Tuning a minibinder against a fungal N-terminal domain-containing protein

A tryptophan, with its broad, flat indole ring, projects from a helix at the site explored here. It belongs to a fungal N-terminal domain-containing protein, the target of a 92-residue minibinder. Every structure and binding outcome below came from computational prediction, and none was measured.

The target sequence: MVVPAFGFSVGDFIAAIELCAKVGKSLRTVGGASDDYQHVAIELEGLQLALARLQALEPTESNVSQVNAIRGMALACRLPLQEFLTKIQTYESQMGPWAASSLKGAGKKAKWAVFITQDVQKLRGMVSAKVWSINLLLATHAS

The starting binder: SGKISIDEAKLVLRQSKIFKDYLKDKLKEAEDDDDDDDEIKQYKAFIKIIDKIIKALEKIIKNKGGDDSDDDEKKFKKYANKALKFPFSLLQ

Folding the sequences together gives this model.
Amino acid sequence: MVVPAFGFSVGDFIAAIELCAKVGKSLRTVGGASDDYQHVAIELEGLQLALARLQALEPTESNVSQVNAIRGMALACRLPLQEFLTKIQTYESQMGPWAASSLKGAGKKAKWAVFITQDVQKLRGMVSAKVWSINLLLATHAS
Amino acid sequence: SGKISIDEAKLVLRQSKIFKDYLKDKLKEAEDDDDDDDEIKQYKAFIKIIDKIIKALEKIIKNKGGDDSDDDEKKFKKYANKALKFPFSLLQ
């Protein structure tokens, strides 16, 4: 068990990266041609890469506190990503059997489109903040 | 140690502009809702730091990473470090 007060494990980063990939895959499945869904899925690929680079970063004595704080902030993405994944997987399960053949499915699709749009915009803001801060840290450190 | 690559500078510039727009939207929401003055001050201060990062990156890209960009790289690293030390409540 990793002691949360003093560090983050490789497993924590692997789990976060896998969550990003799962959410991105579900967005591509649900969103089809929707620009908003595809843009967030692309940004989630960017977050996966940023998390991997942040995990691999070798801190210095002068920046270790800053690196640890940013690692913690970045890994906080796990909760909203899991919550979003649960919601979009529920949508997938309800729409898959009904999407092409049911008036009931059409009604559910319209209702979920409204809810998912709001959650997608919130997710986009969170992803942008995480990707930016990680890439900023890497740009100041890796060079 | 080394210079930021032009590709990396373009990436960080794009992400900085996106994040700045998000922060400006959050600032407008905070002002419209008459939220805590300290939170509004933090948004304004953070946006100013990001503006300096953007300006430094734009100059680095315009000079194509040549020797004339050394001062701009120092400014970039200075303001990037300030941004990374900012309170995390805004980065949640």

At the start, side chains from the binder's three helices gathered around target Trp132 and nearby Leu136. Each candidate carried one replacement and was compared with the reference, meaning the best design up to that point. A replacement was carried forward only if it improved on the reference.

There was reason to expect that changing binder Gln92 to Leu would make binding neither stronger nor weaker. At the tip of the closing loop, glutamine had only grazed target Lys130. Leucine settled against target Ala129, but this small hydrophobic contact brought no evident benefit.

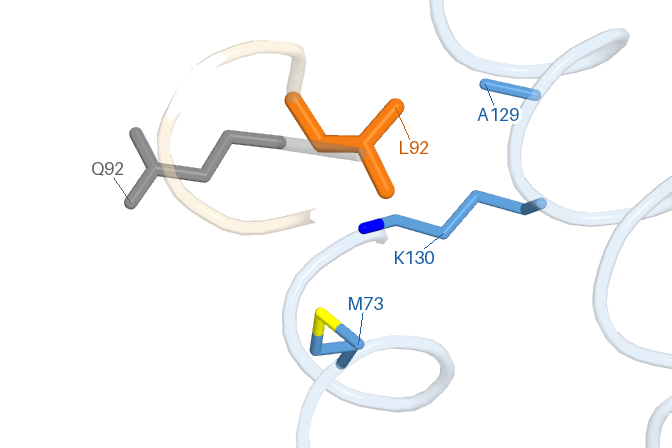
Binder Gln92 to Leu, with the old side chain in gray, the new one in orange, and target Met73, Ala129 and Lys130 in blue. These views use one predicted model apiece and draw its polar contacts as dashes; some don't hold up in repeat predictions, and the text doesn't count them.

If the binder took on Ser1 to His, its engagement with the target would likely be preserved. Serine, at the other end of the chain, had brushed target Ser143, and histidine made similarly faint contact with Ala142 and Ser143. Elsewhere, binder Gln15 reached target Asn135 while binder Phe76 left target Thr140.

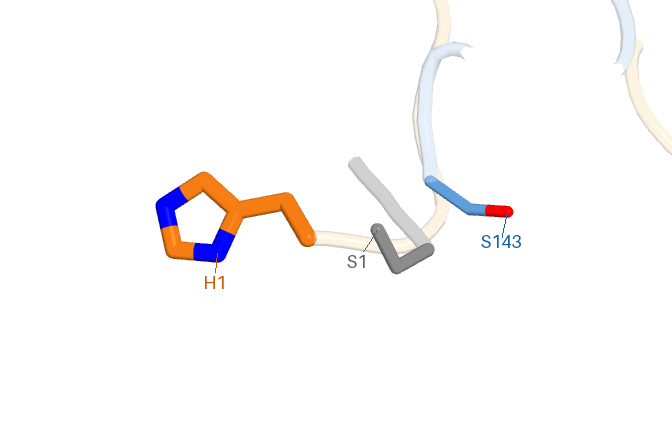
Binder Ser1 to His, shown with target Ser143.

The predicted effect of Ser16 to Ala was reduced engagement relative to the reference. This serine in the binder's first helix had formed a hydrogen bond with target Trp132. Alanine has no hydroxyl and hardly reached the ring, which probably explains the decline, although binder Ile53 also lost contact with target Leu136.

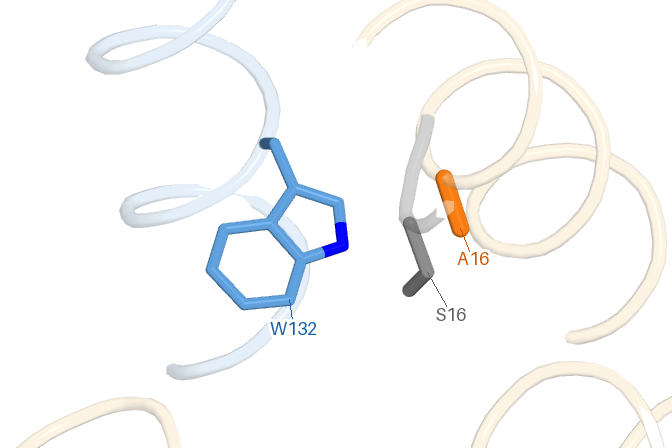
Binder Ser16 to Ala beside target Trp132.

The computed consequence of Tyr22 to Ser was preserved binding. Farther along the binder's first helix, tyrosine had rested against target Gly125, whereas serine found no lasting partner. Binder Gln15 picked up target Asn135, and the aromatic ring appeared dispensable.

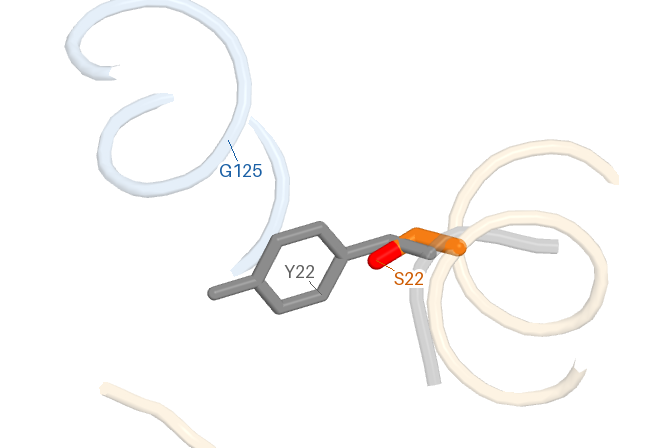
Binder Tyr22 to Ser, shown with target Gly125.

There was reason to expect that Phe19 to Asp would make binding far weaker. The phenylalanine, also in the first helix, had lain against target Ala129 and Trp132, and aspartate kept only the tryptophan. Binder Tyr22, Ile53 and Phe76 lost contacts too, though Leu91 gained target Ala129. A small charged group probably covered this nonpolar patch poorly and was costly to pull out of water.

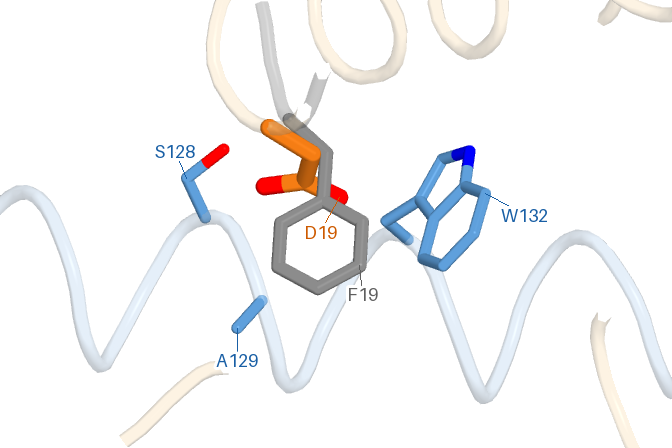
Binder Phe19 to Asp with target Ser128, Ala129 and Trp132.

If the binder took on Asn81 to His, its engagement would likely be enhanced, and this candidate became the reference. In the third helix, asparagine had skimmed target Gln66 and Thr140, while histidine skimmed only Gln66. These contacts did not explain the gain.

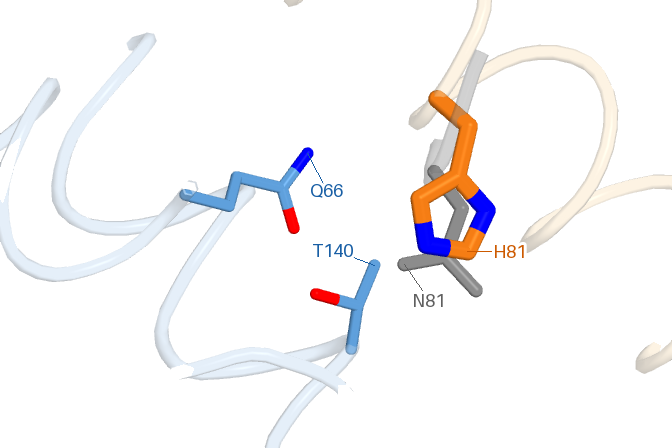
Binder Asn81 to His with target Gln66 and Thr140.

With Gln15 to Phe, modelled engagement was comparable to that of the reference, which now carried His81. Both side chains reached from the first helix to target Val131 and Trp132. The added hydrophobic bulk found no new partner, which may be why it made little difference.

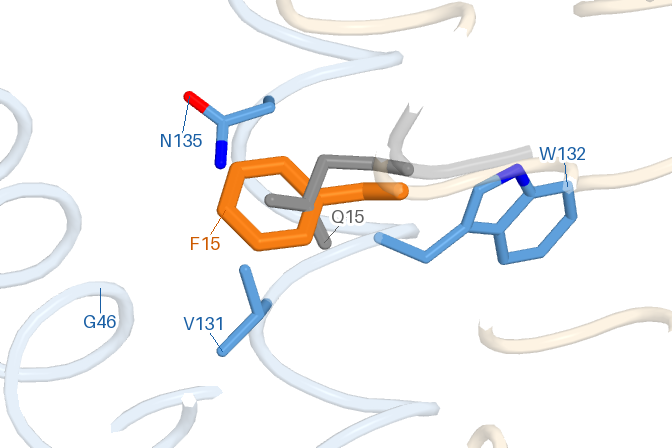
Binder Gln15 to Phe among target Gly46, Val131, Trp132 and Asn135.

The predicted consequence of Phe76 to Met was preserved binding. From the third helix, phenylalanine had spanned target Leu136, Ala139 and Thr140. Methionine retained only Thr140, but binder Lys77 also came against that threonine, perhaps offsetting the loss.

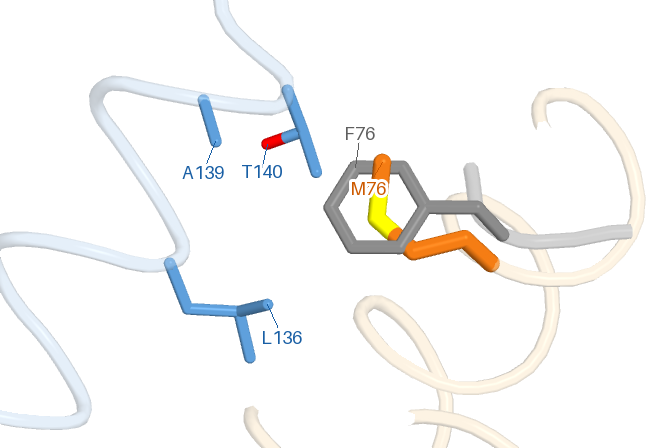
Binder Phe76 to Met with target Leu136, Ala139 and Thr140.

There was reason to expect that Ile53 to His would weaken binding greatly. This isoleucine in the second helix had leaned on target Leu136, a natural pairing of aliphatic side chains. The candidate could not be placed reliably on the target, so its contacts were unknown. A polar ring may have disrupted either the hydrophobic interface or the binder's own fold.

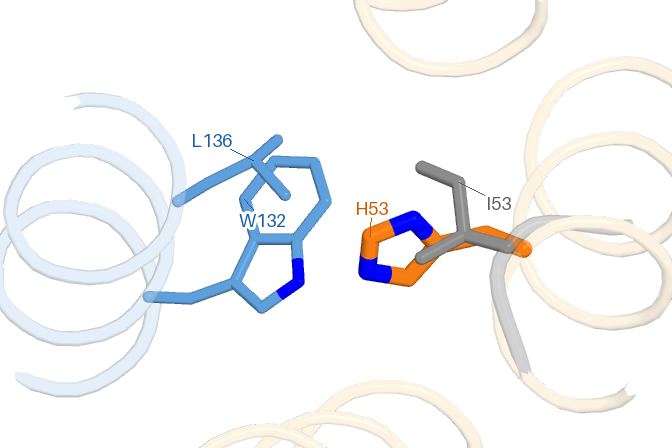
Binder Ile53 to His, with the candidate laid onto the earlier design's pose beside target Trp132 and Leu136.

If the binder took on Tyr22 to Asp, its engagement was predicted to improve, so Asp22 joined His81 in the reference. Tyrosine had by now been lying against target Arg124 and Gly125. Aspartate formed a salt bridge with Arg124, despite sitting near the like charge of target Glu43, and binder Asp25 gave up its own bridge to that arginine. Since serine had earlier made no difference here, the charge probably mattered more than removing the ring.

Shifts along the first helix may also have contributed. Binder Glu8 gained target Ala139 and binder Leu11 gained target Gly46 and Leu49, while binder Gln15 and Phe19 left target Val131 and Ser128, respectively.

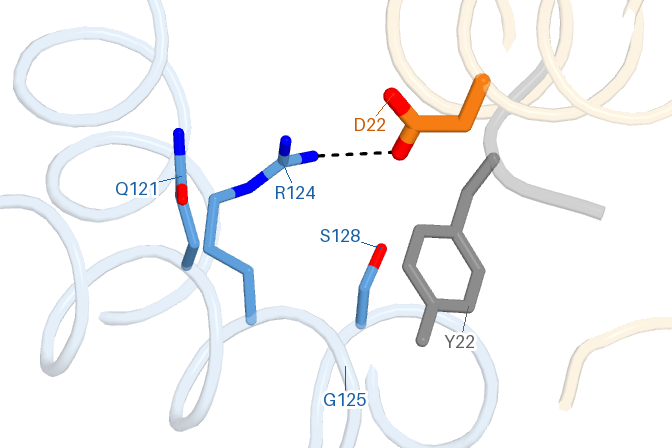
Binder Tyr22 to Asp with target Gln121, Arg124, Gly125 and Ser128.

The computed effect of Val12 to Leu was engagement on a par with the new reference. The longer side chain kept this first-helix position against target Asn135 and extended to Leu136. Binder Leu11 also reached target Glu45, but binder Glu8, Gln15 and Phe76 all shed contacts, so the gains and losses may have cancelled.

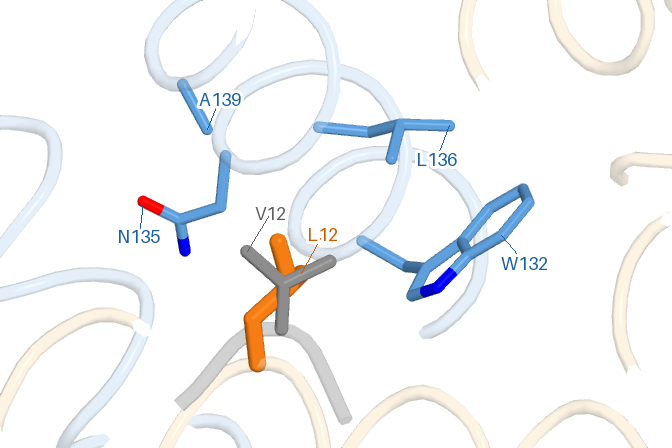
Binder Val12 to Leu among target Trp132, Asn135, Leu136 and Ala139.

The expected consequence of Glu8 to Gln was unchanged binding. Near the start of the first helix, glutamate had formed a salt bridge with target Arg53 and rested on Ala139. Neutral glutamine kept only the alanine contact, suggesting that this bridge contributed little.

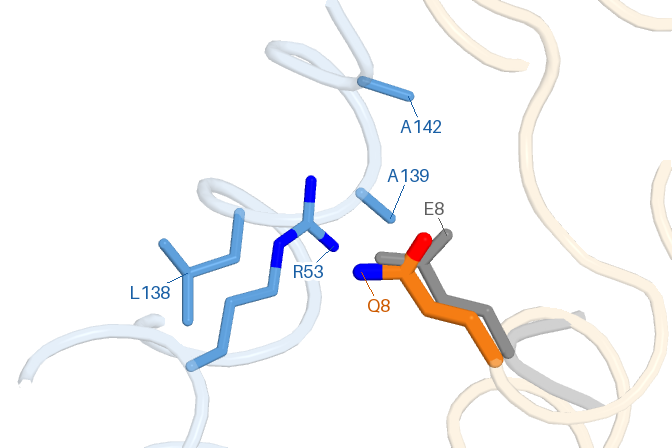
Binder Glu8 to Gln with target Arg53, Leu138, Ala139 and Ala142.

There was reason to expect that Asp21 to Tyr would leave binding about as strong as before. This first-helix aspartate had no consistent contact with the target, while tyrosine stretched to target His39. The added contact may have been too peripheral to matter.

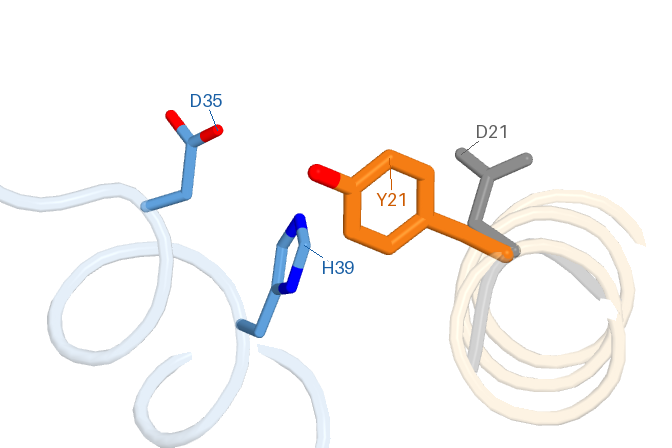
Binder Asp21 to Tyr with target Asp35 and His39.

If the binder took on Ile18 to Ala, its engagement would likely be impaired. Isoleucine, in the middle of the first helix, had covered target His39 and Ile42. Alanine's methyl group reached only His39, so the lost hydrophobic contact with Ile42 was the probable cause.

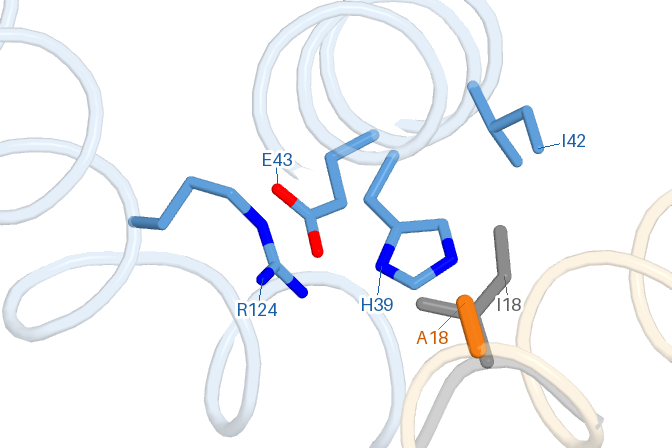
Binder Ile18 to Ala among target His39, Ile42, Glu43 and Arg124.

With Leu91 to Glu, predicted engagement stayed close to the reference. Leucine in the closing loop had touched target Ala129, but glutamate made no stable contact, and binder Leu11 slipped off target Leu49. As at position 92, the binder's tail seemed to count for little.

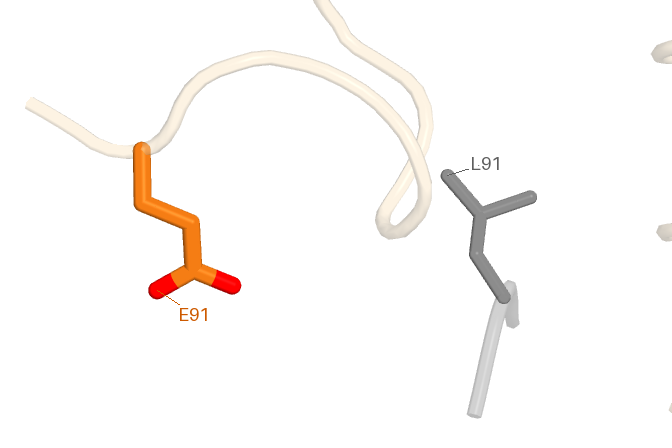
Binder Leu91 to Glu, with the old binder laid onto the new pose and no target residue near enough to draw.

The modelled consequence of Glu8 to Asp was preserved binding. The shorter acid held the salt bridge to target Arg53 but lost Ala139, and binder Leu11 again left target Leu49. Together with the glutamine candidate, this suggested that position 8 could spare either the bridge or the alanine contact.

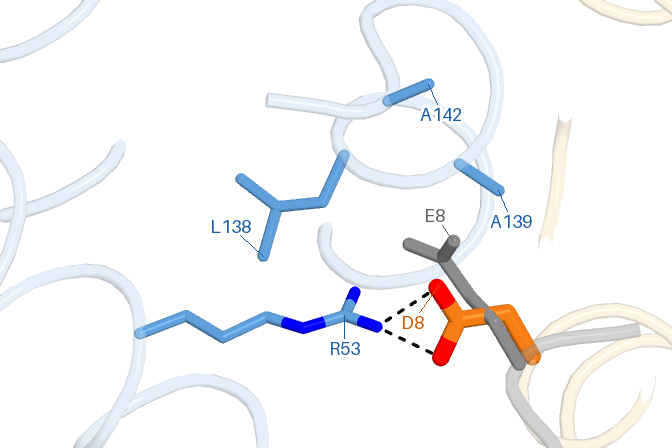
Binder Glu8 to Asp with target Arg53, Leu138, Ala139 and Ala142.

There was reason to expect that Phe76 to Met, now tried in the reference carrying Asp22, would make binding weaker. Methionine only grazed target Leu136, Ala139 and Thr140, where the ring had sat firmly. Binder Leu11 lost target Leu49, and binder Arg14 lost its salt bridge to target Glu45. Unlike the earlier attempt, no new contact arose to compensate, so tolerance of this replacement apparently depended on the surrounding design.

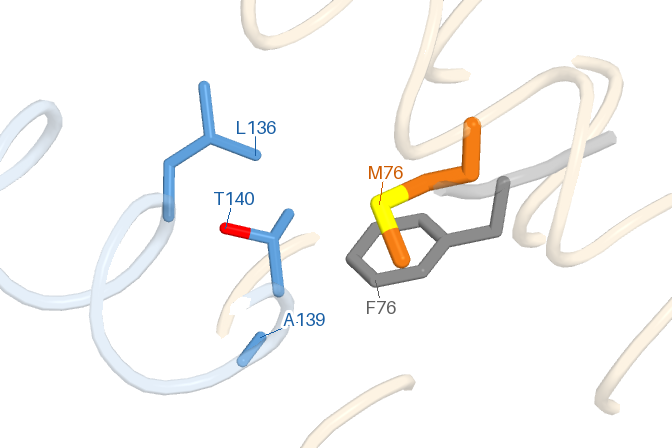
Binder Phe76 to Met beside target Leu136, Ala139 and Thr140.

If the binder took on Ile4 to Val, its engagement would likely be maintained. Either side chain in this opening loop lay at the edge of contact with target Ala139 and Ala142, so trimming a carbon presumably cost little. Binder Leu11 lost target Leu49 without evident penalty.

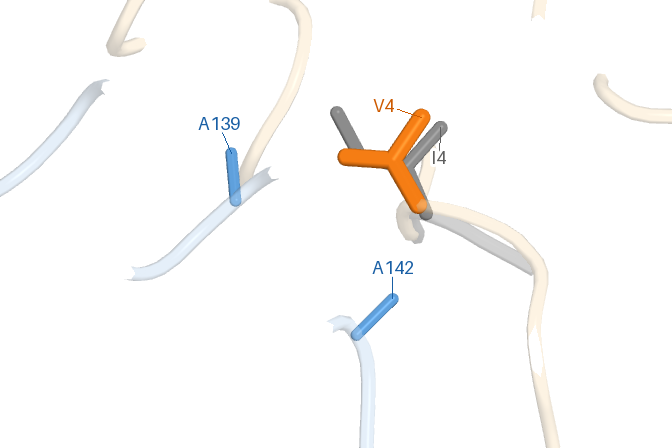
Binder Ile4 to Val with target Ala139 and Ala142.

The predicted effect of Gln15 to Leu was improved engagement, making this candidate the reference. Glutamine had been resting against target Asn135 and hydrogen bonding to it. Leucine gave up that bond but nestled among target Ile42, Glu43, Val131 and Asn135, bridging two target helices, while binder Leu11 left target Leu49. Phenylalanine had brought no gain here, so leucine's shape may have mattered as well as its hydrophobicity, though the two were tried in different references.

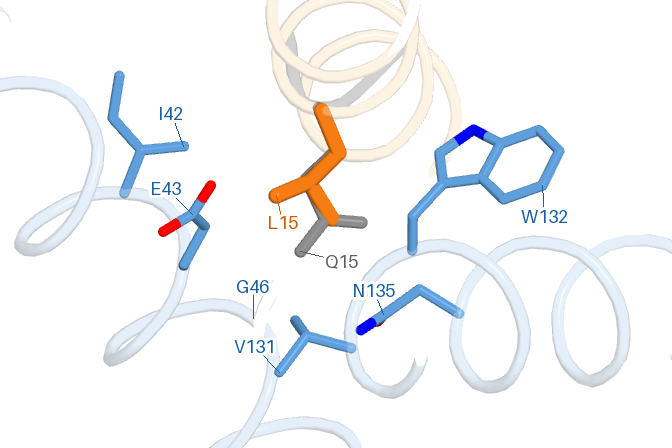
Binder Gln15 to Leu among target Ile42, Glu43, Gly46, Val131, Trp132 and Asn135.

The best design overall combined Asn81 to His, Tyr22 to Asp and Gln15 to Leu. It fared far better than the starting binder in the predictions, and its interface was modelled with confidence.

The final binder: SGKISIDEAKLVLRLSKIFKDDLKDKLKEAEDDDDDDDEIKQYKAFIKIIDKIIKALEKIIKNKGGDDSDDDEKKFKKYAHKALKFPFSLLQ

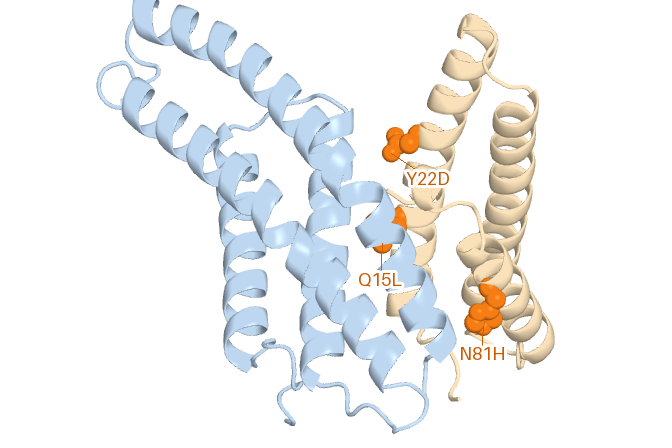
The whole final complex, with the target in pale blue, the binder in pale orange and the side chains that differ from the start as orange spheres.

For this target, the predictions favored a hydrophobic surface fitted around its Trp132 and Leu136. Binder Phe19, Phe46 and Ile50 met the tryptophan, with the small hydroxyl side chain of Ser16 supplying a hydrogen bond. Binder Ile53, Phe76, Ala80 and Leu84 met the leucine, and a ring at position 76 was more dependable than methionine. Positions 46, 50, 80 and 84 were never varied, so their roles were inferred from contacts alone.

Around that core, the predictions favored branched aliphatic side chains at binder positions 15 and 18 to reach target Ile42, and an acid at 22 to pair with target Arg124. They also favored histidine at 81, which lay against target Thr140 in the final model, though its benefit remained unexplained. The binder's chain ends and positions 8, 12 and 21 tolerated the replacements tried. The changes to avoid were stripping Ser16 or Ile18 down to alanine and, above all, putting charged or polar side chains in place of Phe19 or Ile53.